Design review of a minibinder for a Bacilli DDE-type transposase

The binder covered a surface made of beta strands and their adjoining loops, where hydrophobic side chains lay among charged and polar ones. The target was a DDE-type integrase/transposase/recombinase from Bacilli, possibly a single domain of it.

Target sequence: KKFKPGYSLSDHINRKNLIQTEPTKKNKVWSTDITYIPTQQGRDYLSTIMDRYTKKVIAWDLGKRMTVELVQKTLNKAIKSQDYPEAVILHSDQGSQYTSLEYEELLKYYGMTHSFSR

Starting binder, 74 residues: RLREIAGEFDPDDADSLRRVLKGLIAEFGPPVEGEMNAFIKQLDDSGPLSPDQLTNIFVAALKAVGRPMRALAQ

Predicted starting complex, target first:
């Protein structure tokens, strides 16, 4: 499959916070983050996606590494759980897992817009 | 061990969450015990909770473990 969204401007993503007011209904703005949890066996990473209107965790996953795969799996679960909503804004920090081309391609595939915190 | 404990969670089964919370106490000990017991009491005092409500509590519990464990790692 080919990826060529008109040119490589995706490499110049203007990473802005698009959330000016809180959403007024579900499936408009989702927040995602990773929390690490130290254990005696090493670190685990908890990836979550929460709907900013309902405040409900709509997807989560645990992994041993903070990878693009972990956050892609979490996003796929969230989309499926909400029956493939359109035009959702995803809000995240600027961690490399969220700014990777692979993650941005998945967002584009689902028709989502990426909002970033500072 | 955390993944194994967390893997027992079933959003359609409140008893699975109770098992997870007790497992977290057994695995991480006194630093998490008070907060995990508070979650257990919340479950015991509530009527039936939806899968979404159980999931929110589950994620809150995992995050609550992270706070004291990060402090101890310093």
């Amino acid at each position: 499959k080919k990826f060529k969204p008109g040119y490589s401007l995706s490499d110049h993503i203007n990473r802005k916070n698009l959330i000016q007011t809180e959403p007024t209904k579900k499936n408009k703005v989702w927040s995602t983050d990773i929390t690490y949890i130290p254990t005696q066996q090493g670190r685990d990473y908890l990836s979550t996606i929460m709907d900013r209107y309902t405040k409900k965790v709509i997807a989560w996953d645990l992994g041993k590494r903070m990878t693009v795969e972990l956050v892609q799996k979490t996003l796929n679960k969230a989309i499926k759980s909400q029956d493939y909503p359109e035009a959702v804004i995803l809000h995240s920090d600027q961690g490399s897992q969220y700014t990777s081309l692979e993650y941005e391609e998945l967002l584009k595939y689902y028709g989502m817009t990426h909002s970033f915190s500072r | 061990r955390l993944r194994e404990i967390a893997g027992e969670f079933d959003p359609d089964d409140a008893d699975s969450l109770r098992r997870v919370l007790k497992g977290l106490i057994a695995e991480f000990g006194p630093p998490v015990e008070g907060e995990m017991n508070a979650f257990i009491k919340q479950l015991d005092d509530s009527g039936p909770l939806s899968p979404d409500q159980l999931t929110n509590i589950f994620v809150a519990a995992l995050k609550a473990v992270g706070r004291p464990m990060r402090a101890l790692a310093q």

All structures were computed, and each change in binding reflects a model's judgment of the interface rather than a measurement. Every candidate was made from, and compared with, the best design so far, called the template. At the start, the binder's fourth helix supplied most of the contacts, with others from its N-terminal end and from F28 on the second helix.

The first candidate was M69L, in the fourth helix, where methionine rested on target P38. Under this change, predicted affinity held steady. Leucine met the same proline, suggesting that either hydrophobic side chain could cover its ring. The template kept methionine.

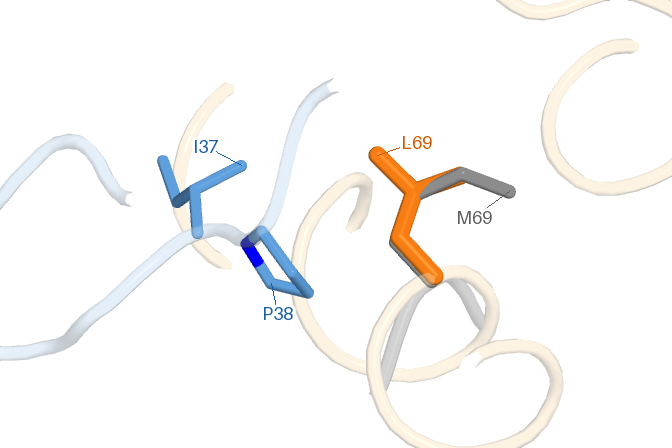
M69L near target I37 and P38, with the old side chain in gray, the new one in orange and target residues in blue. Here and below, any dashes link polar atoms that lie close in one sampled model; the text counts only contacts that most of the models share.

R70M replaced the neighboring arginine, which lay against target Y36 and P38 and hydrogen-bonded to the Y36 backbone. The computed verdict was neutral. Methionine kept both packing contacts without the hydrogen bond, while elsewhere some contacts slipped and binder E27 gained a hydrogen bond to target Q41. A long, flexible side chain apparently sufficed in this setting, but the change was not adopted.

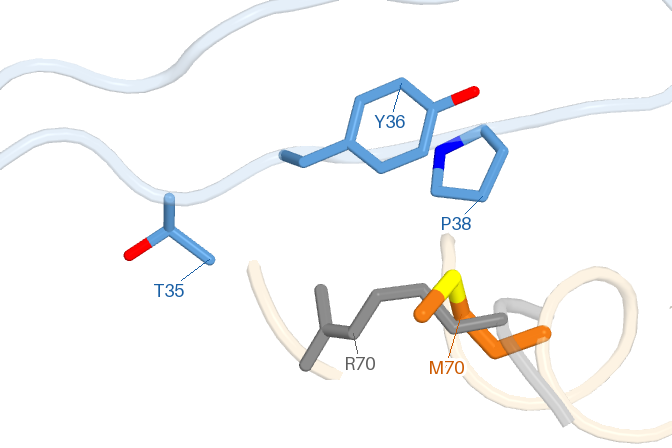
R70M beside target T35, Y36 and P38.

L62P altered a leucine in the fourth helix that leaned on target L46. The binder's predicted hold became far looser. The model could not place the variant with confidence. Proline lacks a backbone NH and probably disrupted the main binding helix, besides giving up the leucine contact.

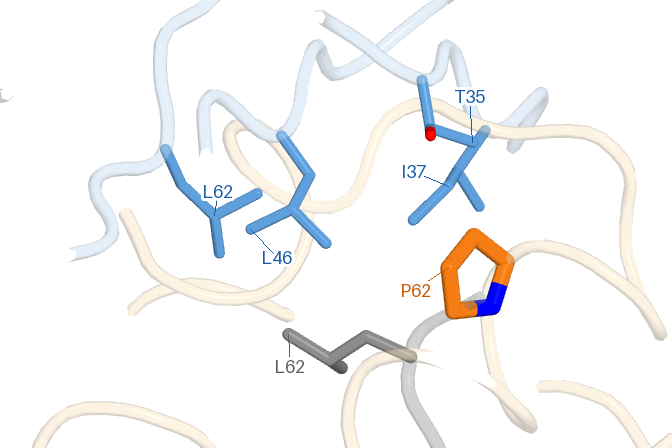
L62P laid onto the template's pose, with target T35, I37, L46 and L62.

K63G removed the next side chain along, a lysine that also touched target L46. For this variant, modelled affinity declined. Glycine made no lasting contact with the target. The loss of lysine's long hydrocarbon stem and glycine's low helix propensity may both have contributed.

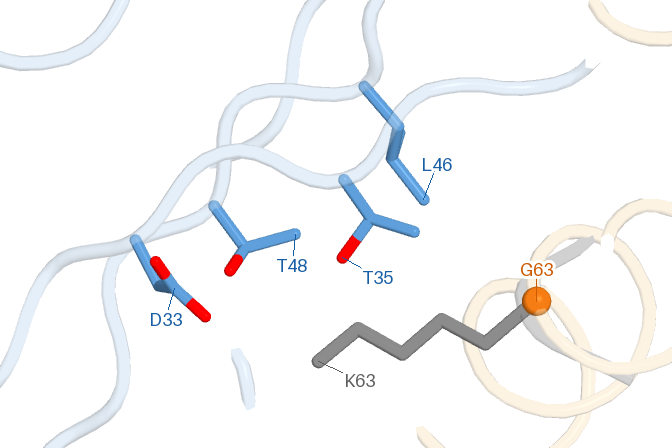
K63G with target D33, T35, L46 and T48.

R70F put an aromatic ring in place of the arginine that met target Y36 and P38. Predicted binding dropped. Phenylalanine touched both residues and lost the backbone hydrogen bond, with shifts elsewhere much like those under R70M. Since methionine had given up that bond at no cost, the rigid ring's shape was the likelier problem.

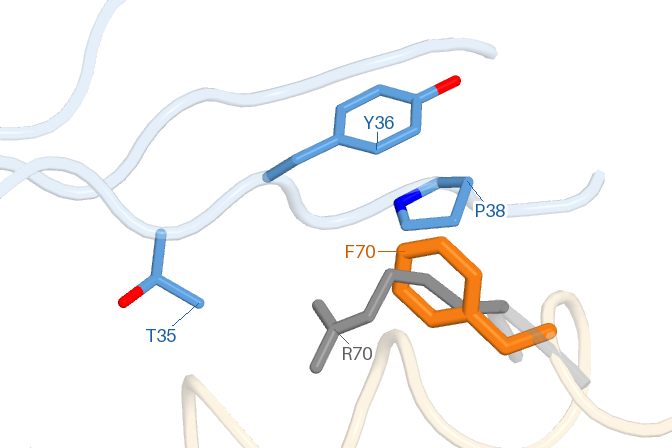
R70F beside target T35, Y36 and P38.

L2H changed a leucine in the first helix that nestled against target I37, T39 and D44. This variant was expected to bind far less tightly than the template. No reliable bound arrangement emerged. A flat, polar imidazole was probably a poor substitute for leucine against I37 and the nonpolar part of T39.

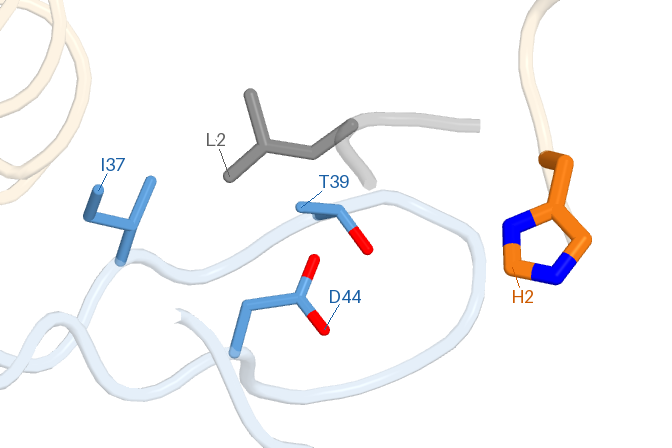
L2H laid onto the template's pose, with target I37, T39 and D44.

V59I added a carbon to a fourth-helix valine that touched target V57 and W60. With this change, computed affinity stayed where it was. Isoleucine also reached target L46 and T48, but amid other shifts binder L2 left target T39 and binder R70 no longer lay against target Y36. The gains and losses may have canceled, and valine remained in the template.

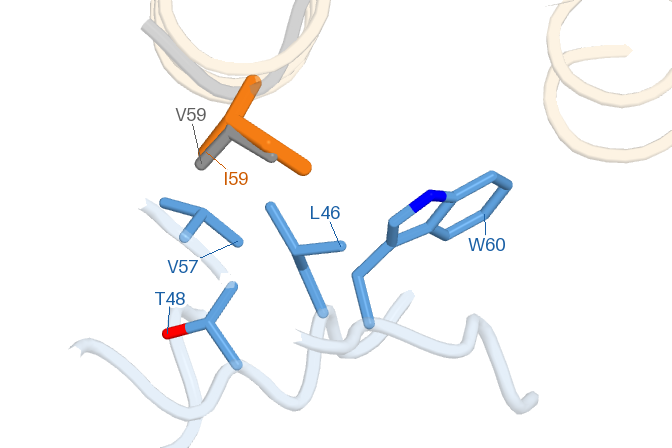
V59I among target L46, T48, V57 and W60.

L62W placed tryptophan where the binder's leucine met target L46. The predicted result was a large loss. The model found no dependable way to seat the binder. Although tryptophan is hydrophobic, its double ring was probably too bulky for the space between the helix and the target's strands.

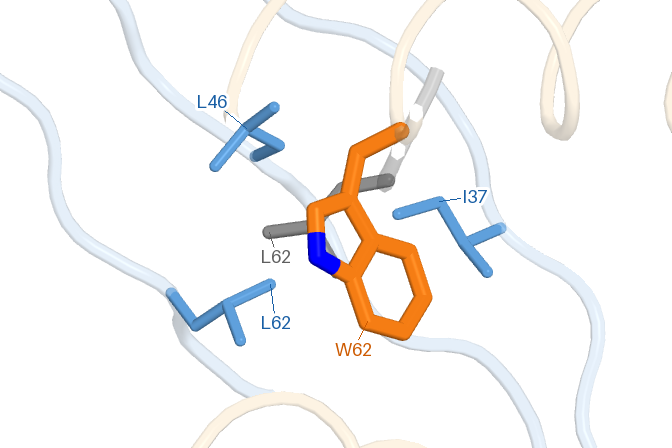
L62W near target I37, L46 and L62.

L2G took away the side chain that lay across target I37, T39 and D44. The modelled grip on the target was much weaker. The binder's position again became uncertain. Glycine could not crowd the site, so the result suggested that leucine's packing, and perhaps its support of the helix, was needed.

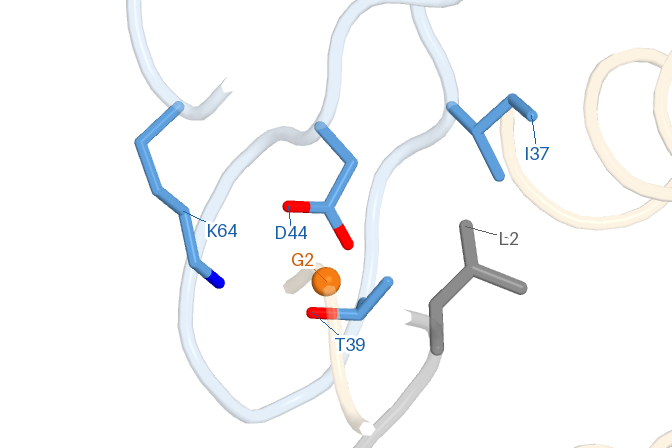
L2G laid onto the template's pose, with target I37, T39, D44 and K64.

L2D swapped that same leucine, on target I37, T39 and D44, for an acid of similar size. Predicted affinity fell sharply. There was no trustworthy complex to inspect, but a carboxylate here would have faced both a hydrophobic isoleucine and the like charge of D44.

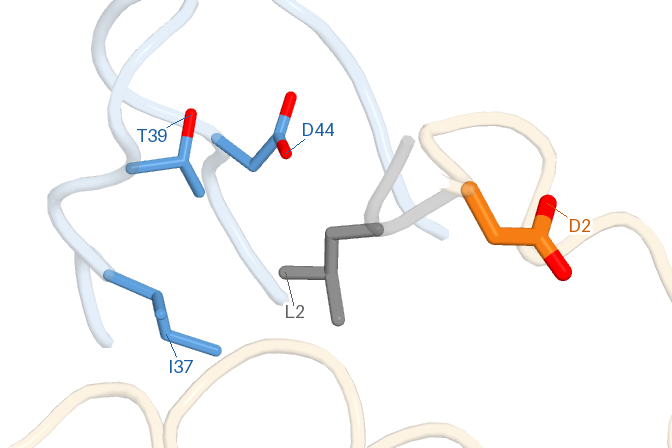
L2D laid onto the template's pose, with target I37, T39 and D44.

L62N exchanged the binder leucine on target L46 for asparagine. Computed binding dropped steeply. This variant also lacked a convincing placement. Asparagine is close to leucine in size but polar and less suited to a helix. Taken with proline and tryptophan, it suggested a need for a medium-sized, helix-friendly hydrophobic residue.

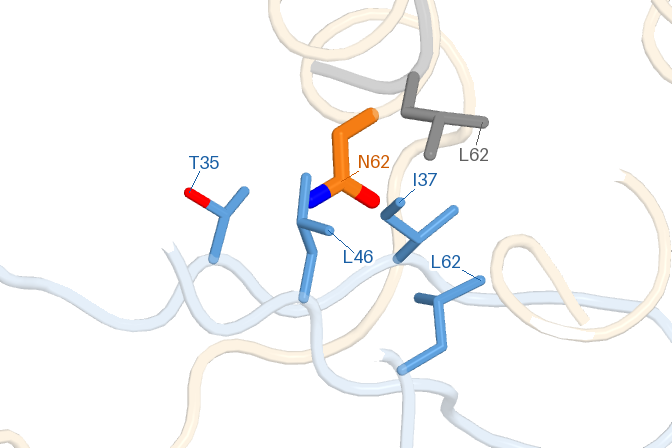
L62N laid onto the template's pose, with target T35, I37, L46 and L62.

G66A added a methyl group in the fourth helix, where glycine only grazed target Y36, I37 and P38. The variant was predicted to bind more tightly than the template. Alanine settled against I37, probably filling a small gap and perhaps steadying the helix too. This candidate became the template.

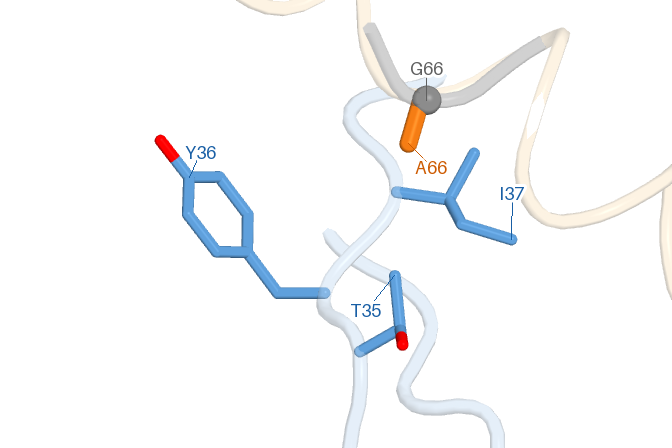
G66A facing target T35, Y36 and I37.

A6V enlarged a first-helix alanine that was just within reach of target W60 and L62. Predicted affinity was essentially unchanged. Valine made contact with W60, and binder R3 moved away from target K64 and hydrogen-bonded to the backbone of target L62, while binder K63 came off target L46. This looked like an even trade, and the change was not carried forward.

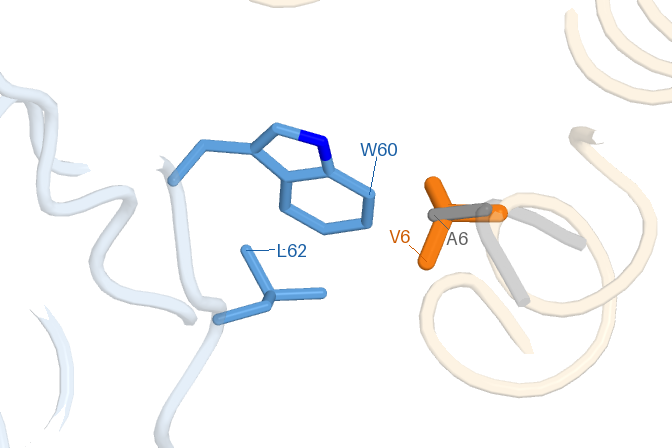
A6V near target W60 and L62.

L2P changed the first-helix leucine, which in this template touched target I37, T39, D44 and L62. The modelled outcome was a loss. Proline held on to I37 and T39 only. Binder R3 picked up target D44 and G63, but binder R1, F28 and A66 lost their packing on target Q41, T39 and I37, respectively. A nonpolar ring may have done part of leucine's job, though the milder penalty than for the other substitutions here could also have reflected the newer template.

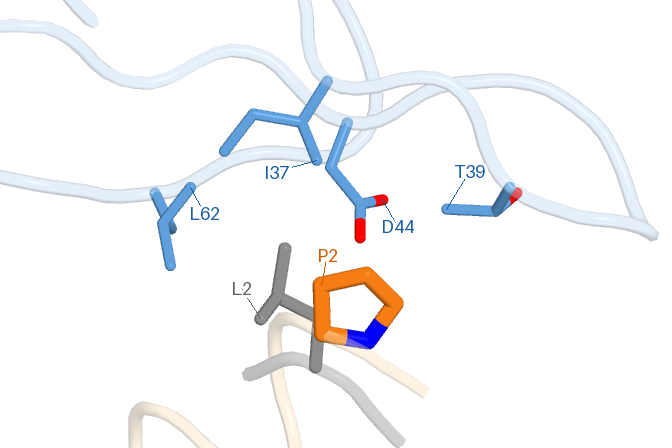
L2P with target I37, T39, D44 and L62.

R70F was then applied to the template carrying A66, where arginine still covered target Y36 and P38 and bonded to the Y36 backbone. The predicted hold was far looser. This time phenylalanine only brushed P38. The contacts did not show why the ring sat differently, but it was disfavored in both backgrounds.

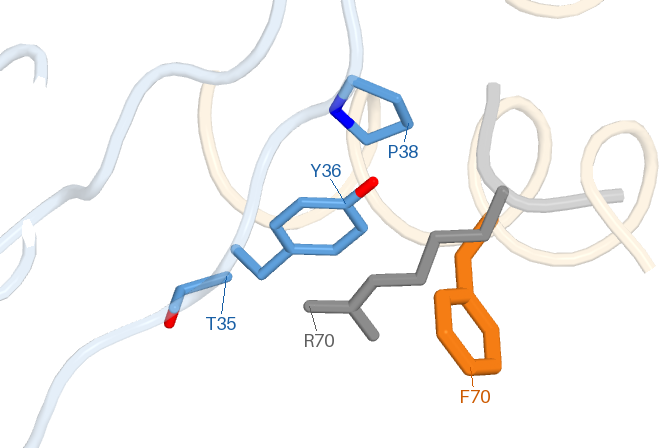
R70F in the A66 template, beside target T35, Y36 and P38.

R70Y offered a ring with a hydroxyl in place of that arginine on target Y36 and P38. Modelled affinity declined greatly. Tyrosine touched Y36 but neither packed against P38 nor restored the backbone hydrogen bond, and binder R1 lost its packing on target Q41. Both aromatics seemed unable to follow this surface as the flexible arginine and methionine had.

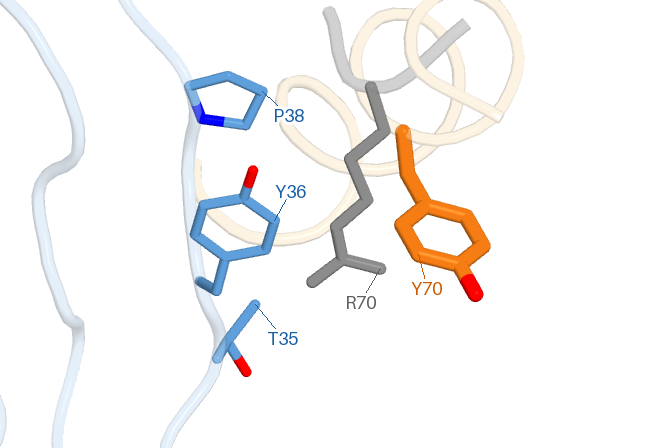
R70Y beside target T35, Y36 and P38.

A73E changed an alanine at the end of the fourth helix that had no consistent contact with the target. Predicted binding rose. Glutamate lay along target P38 and formed a salt bridge with target R43, so its length and negative charge both appeared to suit this edge of the site. The candidate became the template.

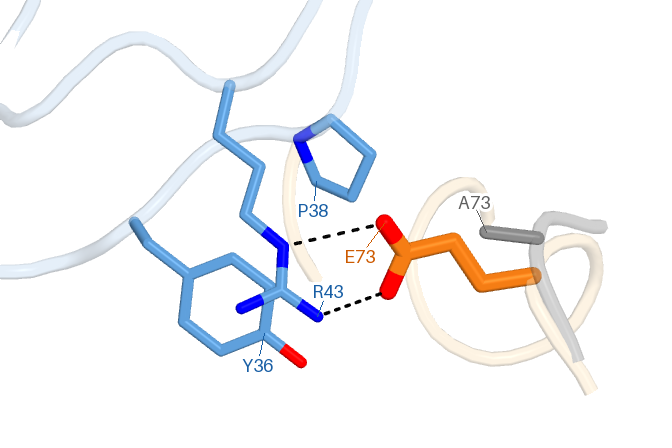
A73E with target Y36, P38 and R43.

E73I replaced that glutamate, on target P38 and R43, with a branched hydrocarbon. The variant was expected to bind far less tightly than the template. Isoleucine still touched P38 but could not form the salt bridge, which pointed to the charge pair as the main benefit of glutamate. Isoleucine's shape may have added to the penalty, and glutamate was retained.

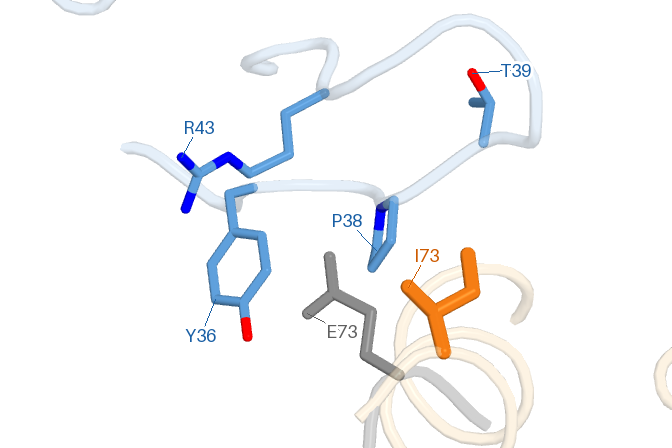
E73I with target Y36, P38, T39 and R43.

The best design overall was the starting binder with G66A and A73E. It was predicted to bind far better than the start, through a confidently modelled interface that also included a salt bridge between binder K63 and target D33.

Final binder: RLREIAGEFDPDDADSLRRVLKGLIAEFGPPVEGEMNAFIKQLDDSGPLSPDQLTNIFVAALKAVARPMRALEQ

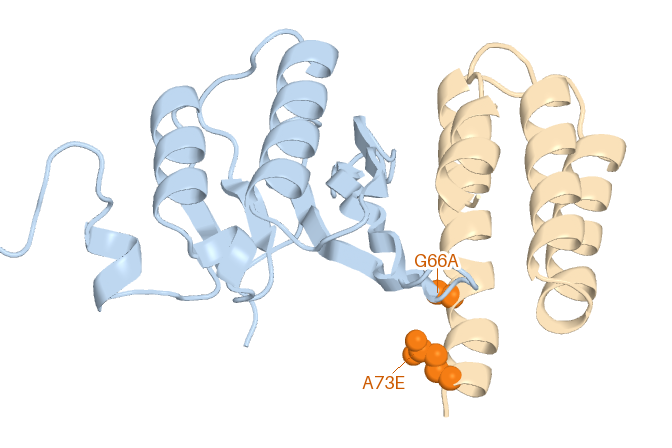
The whole final complex, with the target in pale blue, the binder in pale orange and the side chains that differ from the start as orange spheres.

For this target, the predictions favored two leucine anchors on the binder: L2 against target I37, T39 and D44, and L62 against target L46. They also favored alanine at binder position 66 to meet target I37, lysine over glycine at 63, and glutamate at 73 to pair with target R43. Position 70 suited a long, flexible side chain over target Y36 and P38, with methionine matching arginine in the starting design. Modest hydrophobic swaps at binder positions 6, 59 and 69 were tolerated without predicted gain. Other contacts were never varied, so their importance remained untested, including binder D52 with target K56, N56 with the backbone of target K55 and V57, and F58 with target W60. The predictions argued against polar residues or proline at either anchor, glycine at 2 or 63, tryptophan at 62, aromatic rings at 70, and trading the acid at 73 for a hydrophobic residue.